# Fitting an antibody to Imm3

An arginine sits on a helix of Imm3, an immunity protein from Bacillales, offering a positive charge at a site rich in acidic and hydrophobic residues. Here we compare variants of an antibody Fv that gathers its loops around it. All structures and outcomes come from computational prediction, not measurement.

Target: MLSSYEELNQYIVEDFDEFLNEGLSISQVTEKLLVEYWRGIVNSKVEKLVIYLKIALLSIERDYLREDIKTEMINMINELESLPIKDELGSEITEQILLDIEKFKNKSEDINGLSK

Starting design: VH: EVQLVQSGAEVKKPGSSVKVSCKASGRSRSVRSLHWVRQAPGQGLEWIGEIFTMNGKTNYNQKFKDRATLTVDKSTSTAYMELSSLRSEDTAVYYCARLVYYSFNNAYFDIWGQGTLVTVSS VL: DIQMTQSPSSVSASVGDRVTITCKASQGIGNNLAWYQQKPGKSPKLLIYAGNKLHSGVPSRFSDSGSGTDFTLTISSLQPEDFATYFCQQIVNFRITFGGGTKVEIK

Structure prediction before any mutation:
Amino acid sequence: MLSSYEELNQYIVEDFDEFLNEGLSISQVTEKLLVEYWRGIVNSKVEKLVIYLKIALLSIERDYLREDIKTEMINMINELESLPIKDELGSEITEQILLDIEKFKNKSEDINGLSK
Amino acid sequence: EVQLVQSGAEVKKPGSSVKVSCKASGRSRSVRSLHWVRQAPGQGLEWIGEIFTMNGKTNYNQKFKDRATLTVDKSTSTAYMELSSLRSEDTAVYYCARLVYYSFNNAYFDIWGQGTLVTVSS
Amino acid sequence: DIQMTQSPSSVSASVGDRVTITCKASQGIGNNLAWYQQKPGKSPKLLIYAGNKLHSGVPSRFSDSGSGTDFTLTISSLQPEDFATYFCQQIVNFRITFGGGTKVEIK
């Protein structure tokens, strides 16, 4: 049974925090999350967007963004109109995702455009 | 801190089905995907497939795709492997195991169930 | 799928001997290899992952060398508890294959 959008986001947050508490760097946490979650979601571009977006926003909250995550997010945003987000997740969740994408666009430029 | 405990040995007739269980205890959420591997007597290990515990998605070895069914019950932290249309060559010990990734192409099984002997005989 | 070929299929050795076991992949796998030990009636036990990293609690007499397609597990001085069967494993493209195994027996 596929988890709800809220359940997936909660699992990603919990695992992100758990791996950080184990002493992993944000880059290492990102690697583990991608390998562990992406394998289960490889057949859906919408689920890929949700996972990458959540990892990106959690990373950005900590003033970090891995280059490969940034690149993949940009690629998915350029194809956004072809993604069946509303069909898979409904209108309310689609609106939240679009807001989170704008947050990513605004925040990711600050991180990559600044010496940190 | 995670243990995988499997159901007991089974004796089956050809043409029937078997369903082996694998219960995760302890930090069961750390079993994000669960794999099934079998070993016929005197033979090597053969990967059957995996199931993602969060959403139930599966990835099968093509050899087993038509006969194996992997499922998970999140409420009991128990995974199941069902193999149908049994034949004598399906006689094996069936293991569940947790796979841990070091990197995208580097992973290993660090926790194994104790194994379940399935014997298929007339 | 990537085929993993182990040799020899068995080896007879004495305590104190140096034992080498090879595993050959049908295509390059980088250093993406794991080794397992299995005793009769028991589940496999991880020894080495990522081609050279010892799992916690594994004695330093176990080592691995190689990359690409050819890998060697070495037991530098065989101990009584090392008589077992050894398997290699890879997971390129999320597809798992094992070597056929090498049984290390008492001479």
């Amino acid at each position: 049974m596929l988890s709800s959008y809220e359940e997936l986001n909660q699992y990603i947050v919990e695992d992100f925090d758990e791996f950080l508490n184990e002493g992993l760097s944000i880059s290492q946490v990102t690697e583990k999350l991608l390998v562990e979650y992406w394998r289960g979601i490889v057949n859906s571009k919408v689920e890929k967007l949700v996972i990458y977006l959540k990892i990106a926003l959690l990373s950005i909250e900590r003033d970090y963004l891995r280059e490969d995550i940034k690149t993949e997010m940009i690629n998915m945003i350029n194809e956004l109109e072809s993604l069946p987000i509303k069909d898979e997740l409904g209108s309310e969740i689609t609106e939240q995702i679009l807001l989170d994408i704008e947050k990513f666009k605004n925040k990711s430029e600050d991180i990559n455009g600044l010496s940190k | 801190e995670v243990q995988l405990v499997q159901s007991g040995a089974e004796v089956k007739k050809p043409g029937s089905s078997v369903k082996v269980s694998c219960k995760a205890s302890g930090r069961s959420r750390s079993v994000r995907s669960l794999h099934w591997v079998r070993q016929a007597p005197g033979q090597g290990l053969e990967w059957i497939g995996e199931i993602f515990t969060m959403n139930g998605k599966t990835n099968y070895n093509q050899k087993f795709k038509d006969r194996a069914t992997l499922t998970v019950d999140k409420s009991t932290s128990t995974a199941y492997m069902e193999l149908s249309s049994l034949r004598s060559e399906d006689t094996a010990v069936y293991y569940c195991a947790r796979l841990v990734y070091y990197s995208f192409n580097n992973a290993y099984f660090d926790i194994w169930g104790q194994g379940t002997l399935v014997t298929v005989s007339s | 799928d990537i085929q993993m070929t182990q040799s020899p299929s068995s080896v007879s050795a004495s305590v104190g001997d140096r034992v080498t076991i090879t595993c050959k992949a049908s295509q390059g796998i980088g250093n993406n290899l794991a080794w397992y030990q299995q005793k009769p009636g028991k589940s496999p036990k991880l020894l080495i992952y990522a081609g050279n990293k010892l799992h916690s609690g594994v004695p330093s007499r176990f080592s691995d060398s190689g990359s690409g397609t050819d890998f060697t597990l070495t037991i530098s001085s065989l101990q009584p508890e090392d008589f077992a069967t050894y398997f290699c494993q890879q997971i390129v493209n999320f597809r798992i294959t094992f070597g056929g195994g090498t049984k290390v027996e008492i001479k």

Binder residues carry HC (heavy chain) or LC (light chain) and are numbered sequentially along each chain. Unprefixed residues, including that arginine, R39, are the target's. Each trial modifies the baseline, the best design so far.

## Trial 1: HC N55->S, HC Y101->F, HC F104->I

Q: HC N55 hydrogen-bonds to the M1 and G40 backbones, HC Y101 meets V35 and hydrogen-bonds to R39, and HC F104 covers E31, L34 and V35. What does trimming all three do?

A: The variant scores below the baseline. Its pose is uncertain, leaving the cause unclear.

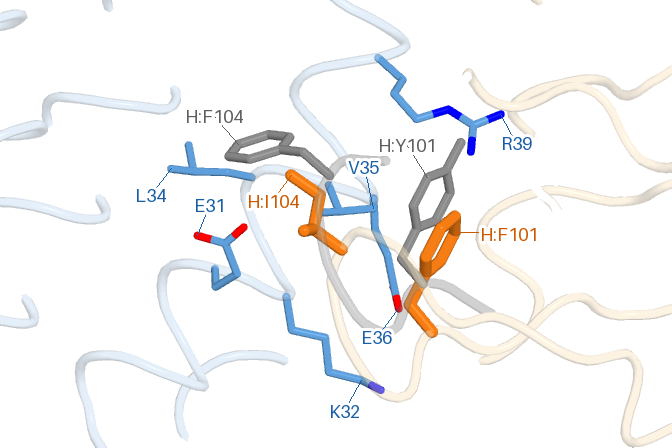
HC Y101->F and HC F104->I near E31, L34, V35 and R39, with old side chains gray, new ones orange and target residues blue. Each close-up shows one of several predicted models, with close polar atoms joined by dashes; only those that persist from model to model count as bonds in the text.

## Trial 2: HC R27->L

Q: HC R27, in CDR-H1, forms a salt bridge with E18. How does leucine compare?

A: It is predicted to diminish binding. No reliable pose emerges, but losing a positive charge beside acidic residues is a plausible cause.

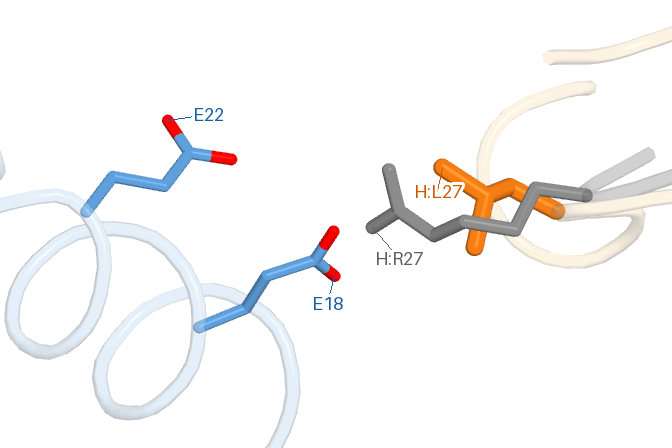
HC R27->L near E18 and E22.

## Trial 3: HC Y101->Q

Q: HC Y101, in CDR-H3, lies against V35 and R39, hydrogen-bonding to the latter. What happens with glutamine?

A: The modelled interaction gets stronger, and the edit joins the baseline. Glutamine keeps the packing without the hydrogen bond. Elsewhere, HC R29 and HC T53 gain hydrogen bonds to Y11 and HC R27 pairs with E22, while HC F104 leaves E31. A slimmer side chain may let the loops settle better.

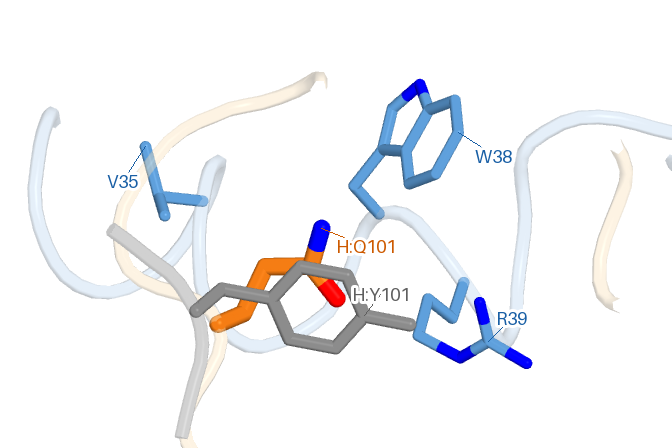
HC Y101->Q near V35, W38 and R39, with the old binder laid onto the new pose.

## Trial 4: HC K57->R, HC V100->G, LC I91->D

Q: HC K57 pairs with E47, HC V100 has no steady target contact, and LC I91 grazes R39. How do their replacements fare?

A: They score far below the baseline, with no dependable pose. Glycine might loosen CDR-H3, but the edits cannot be separated.

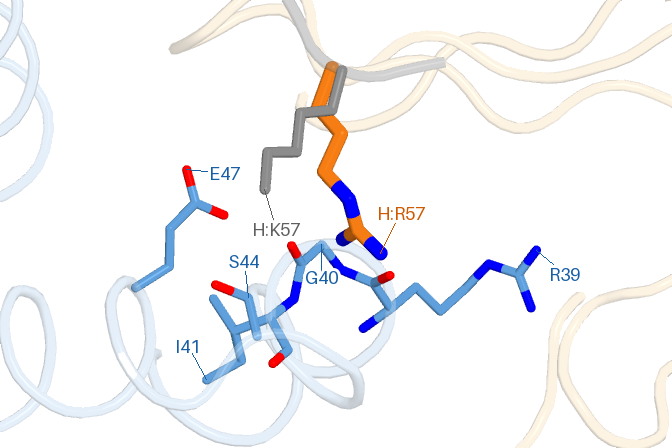
HC K57->R near S44 and E47, with the variant laid onto the earlier pose.

## Trial 5: HC R29->A, HC K57->Y, LC F94->S

Q: HC R29 contacts Y11 and bridges to E14 and D15, HC K57 pairs with E47, and LC F94 rests on R39 and V42. What if all three change?

A: The modelled interaction gets much weaker. The binder cannot be placed confidently; removing two positive charges and a packing ring may explain why.

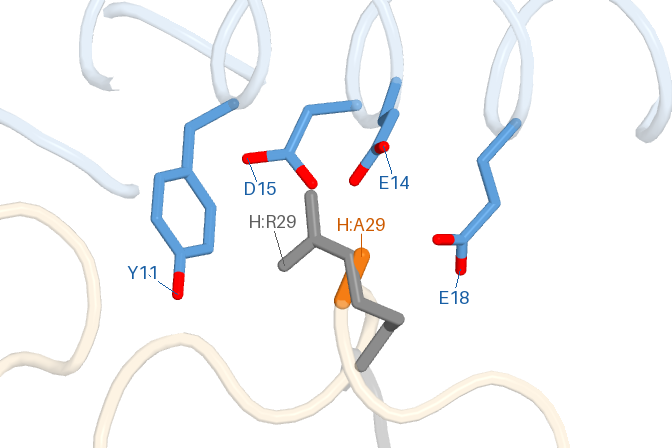
HC R29->A near Y11, E14 and D15.

## Trial 6: HC S103->N, LC I91->D

Q: HC S103 only brushes V35, as LC I91 in CDR-L3 does R39. What do asparagine and aspartate bring?

A: They are predicted to boost binding, and both carry forward. LC D91 forms a salt bridge with R39 while HC N103 stays marginal, suggesting charge pairing, though neither edit is tested alone. HC R32 and HC M54 gain contacts, while HC R27 loses E22 and HC R29 its hydrogen bonds to Y11.

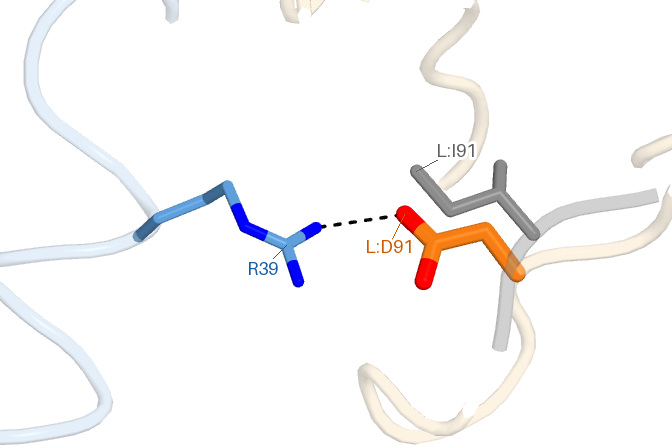
LC I91->D beside R39.

## Trial 7: HC F52->D

Q: HC F52, in CDR-H2, leans on R39 and N43. Does aspartate suit this spot?

A: It scores below the baseline. HC D52 touches R39 without a salt bridge, and the pose shifts, costing HC R32 and HC M54 their recent gains. The position probably prefers hydrophobic bulk.

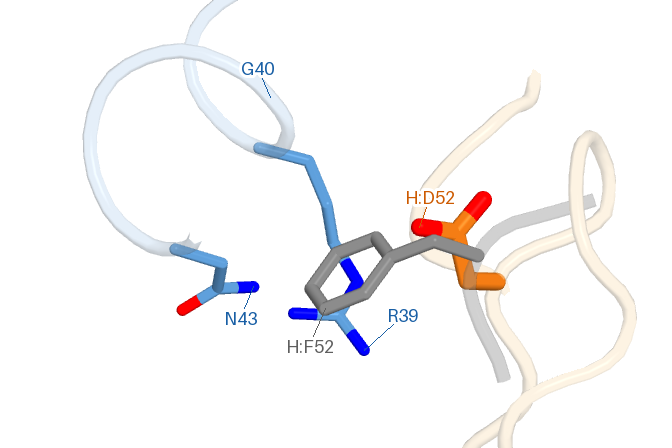
HC F52->D near R39, G40 and N43.

## Trial 8: HC F104->I

Q: HC F104, in CDR-H3, spans E31, L34, V35 and W38. What does isoleucine do here?

A: It is predicted to diminish binding sharply. Only the W38 contact survives, suggesting that a short, branched side chain cannot cover the helix as the ring does.

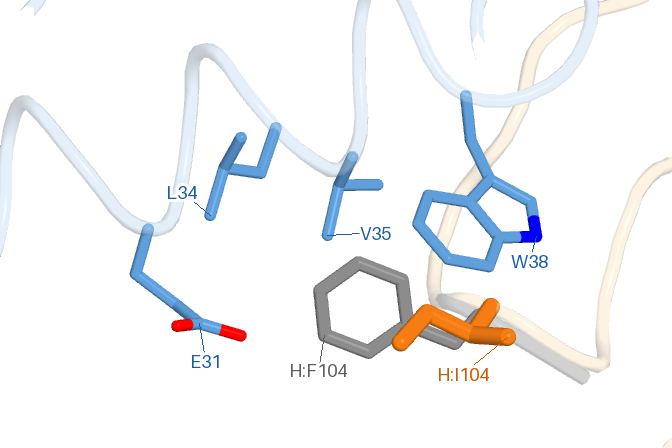
HC F104->I near E31, L34, V35 and W38.

## Trial 9: HC R29->V, HC Q101->I

Q: HC R29 engages Y11, E14 and D15, and HC Q101 touches V35. What if both turn hydrophobic?

A: The pair scores far below the baseline. The pose is unresolved, but valine cannot make arginine's salt bridges, a likely cost.

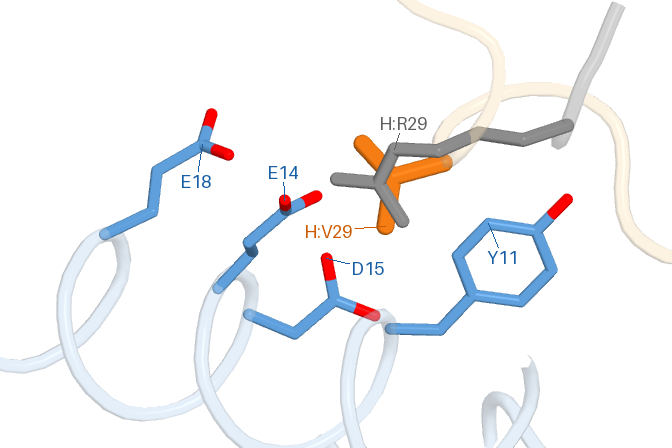
HC R29->V near Y11, E14 and D15.

## Trial 10: HC K57->Y, HC Q101->Y

Q: HC K57 now hydrogen-bonds to S44, and HC Q101 sits against V35. How do two tyrosines compare?

A: The modelled interaction gets weaker. HC Y57 merely skims N43, HC Y101 meets W38, and HC R29 gains a bridge to E18. The lost S44 bond or the added bulk could be responsible.

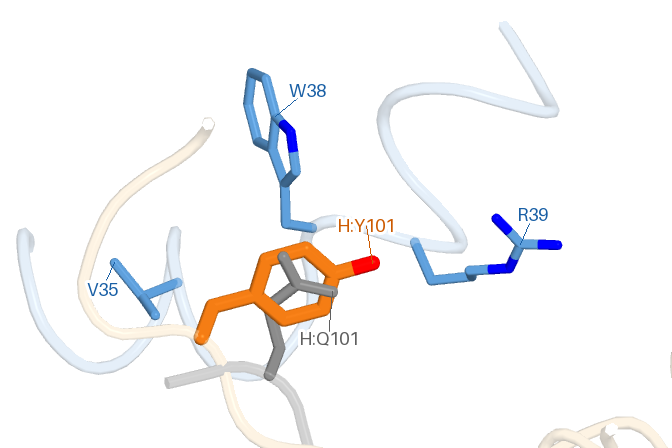
HC Q101->Y near V35, W38 and R39.

## Trial 11: HC Q101->Y

Q: What if only HC Q101, beside V35, becomes tyrosine?

A: This scores below the baseline. Tyrosine contacts W38 and hydrogen-bonds to R39, while HC R29 reaches E18 and HC S33 reaches R39. These gains don't explain the result, but it agrees with trial 3.

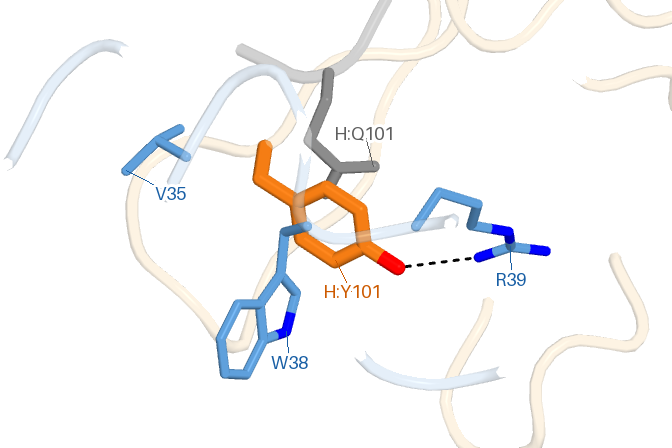
HC Q101->Y beside V35, W38 and R39.

## Trial 12: HC R27->K

Q: HC R27 still pairs with E18. What does lysine change?

A: It scores about level, and the baseline stays. Lysine hardly reaches E18; given leucine's result, charge or polarity may matter more here than that particular bridge.

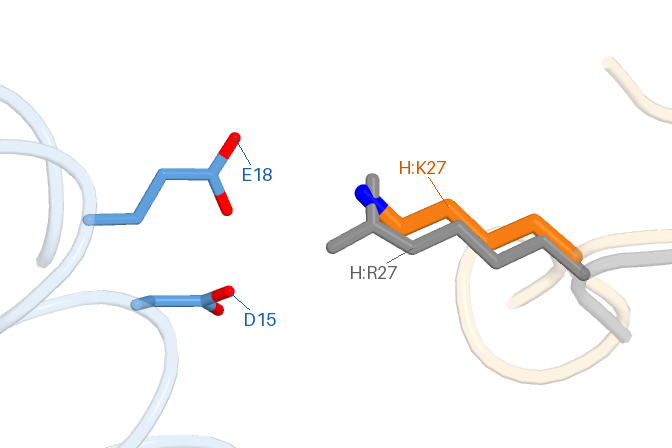
HC R27->K near D15 and E18.

## Trial 13: HC F52->I, HC L99->I, LC F94->Y

Q: All three old residues press against R39, with HC F52 also on N43 and LC F94 on V42. What does reshaping them do?

A: The trio scores above the baseline and is kept. Both isoleucines contact R39, and HC I52 also meets G40 and N43. LC Y94 lies against V42 and W38, hydrogen-bonding to the latter. HC S33 gains R39, while HC R27 loses E18. A closer fit seems likely, though no single edit can be credited.

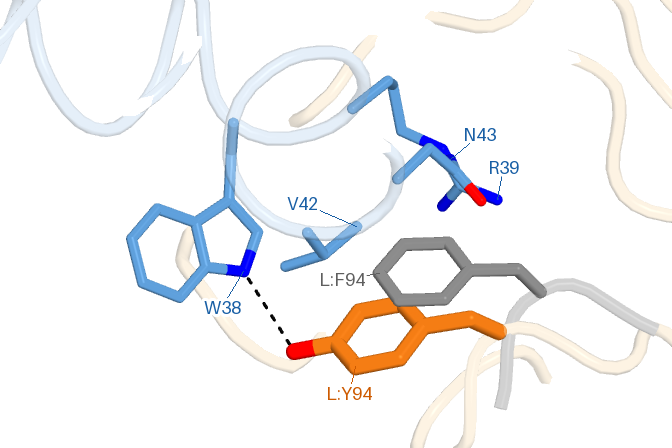
LC F94->Y near W38, R39 and V42.

## Trial 14: HC R29->Y, HC S33->H, HC N103->W

Q: HC R29 holds Y11, E14 and D15, HC S33 touches R39, and HC N103 grazes V35. How do three aromatic residues fare?

A: They are predicted to diminish binding greatly. Without a trustworthy pose, lost salt bridges and crowding are only guesses.

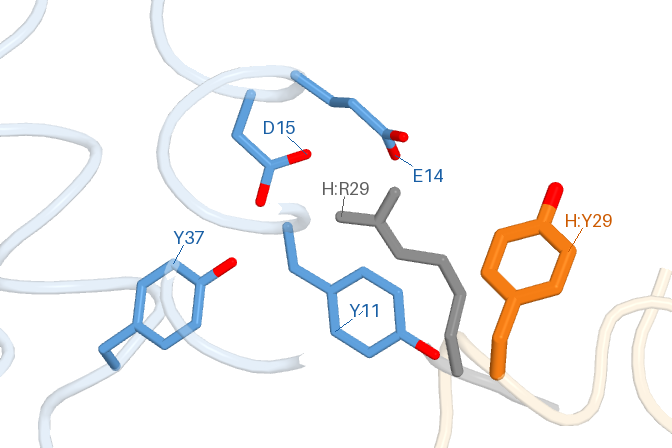
HC R29->Y near Y11, E14 and D15, with the variant laid onto the earlier pose.

## Trial 15: HC M54->F, HC Q101->R

Q: HC M54 nestles among S4, E7, L8 and Y11, while HC Q101 now meets V35, W38 and R39. What happens with larger side chains?

A: The design scores far below the baseline, and its placement is uncertain. The rigid ring may fit poorly, or the new arginine may repel R39.

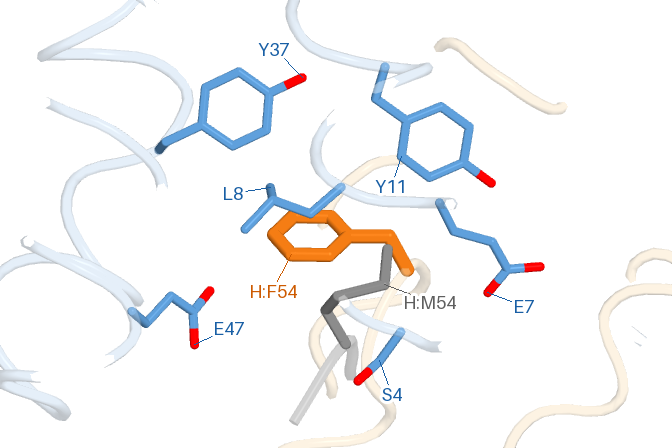
HC M54->F near S4, E7, L8 and Y11.

## Trial 16: HC R29->Y, HC I99->R

Q: HC R29 bridges to E14 and D15, and HC I99 flanks R39. What if CDR-H1 gives up an arginine and CDR-H3 takes one?

A: The modelled interaction gets far weaker, with no clear pose. Removing positive charge near acids and adding it near R39 could both hurt.

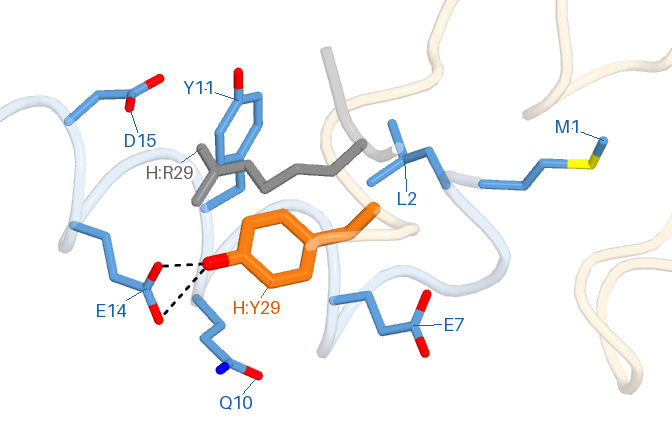
HC R29->Y near Y11, E14 and D15.

## Trial 17: HC R29->L, HC S33->Y, HC F104->L

Q: HC R29 pairs with E14 and D15, HC S33 borders R39, and HC F104 covers E31, L34, V35 and W38. How does this combination compare?

A: It scores far below the baseline. HC L29 touches E7 and Y11 without salt bridges, and HC L104 keeps only V35 and W38. HC Y33 hydrogen-bonds to the Y37 backbone and contacts R39 and G40, which HC I52 loses. Several losses probably add up.

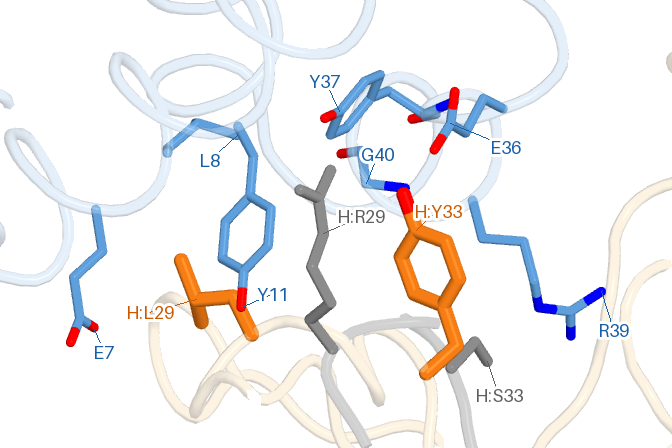
HC R29->L and HC S33->Y near E7, Y11, Y37, R39 and G40.

## What Imm3 wants from a binder

The best design is that of trial 13, which scores far above the start. It carries HC F52->I, HC L99->I, HC Y101->Q, HC S103->N, LC I91->D and LC F94->Y.

Final design: VH: EVQLVQSGAEVKKPGSSVKVSCKASGRSRSVRSLHWVRQAPGQGLEWIGEIITMNGKTNYNQKFKDRATLTVDKSTSTAYMELSSLRSEDTAVYYCARIVQYNFNNAYFDIWGQGTLVTVSS VL: DIQMTQSPSSVSASVGDRVTITCKASQGIGNNLAWYQQKPGKSPKLLIYAGNKLHSGVPSRFSDSGSGTDFTLTISSLQPEDFATYFCQQDVNYRITFGGGTKVEIK

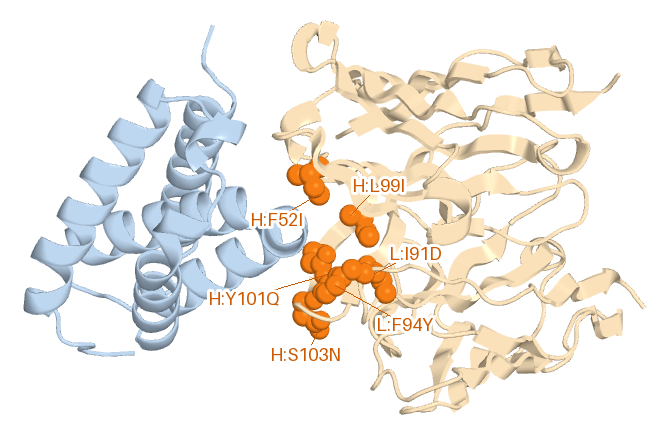
The final complex, with the target pale blue, the binder pale orange and side chains that differ from the start as orange spheres.

The predictions favor surrounding R39 with acidic partners, HC E50 and LC D91, and hydrophobic ones, HC I52 and HC I99. Nearby, they prefer glutamine to tyrosine at HC 101 and a broad ring at HC 104, while LC Y94 offers W38 both packing and a hydrogen bond.

Across the rest of the site, the favored design meets acids with arginines: HC R29 pairs with E14 and D15, and HC R32 with D15 and E36. Flexible HC M54 fits against L8 and Y11.

Single edits argue against leucine at HC 27, aspartate at HC 52 and isoleucine at HC 104. The predictions also disfavor replacing HC R29 or adding arginine beside R39, though that evidence comes only from combined edits.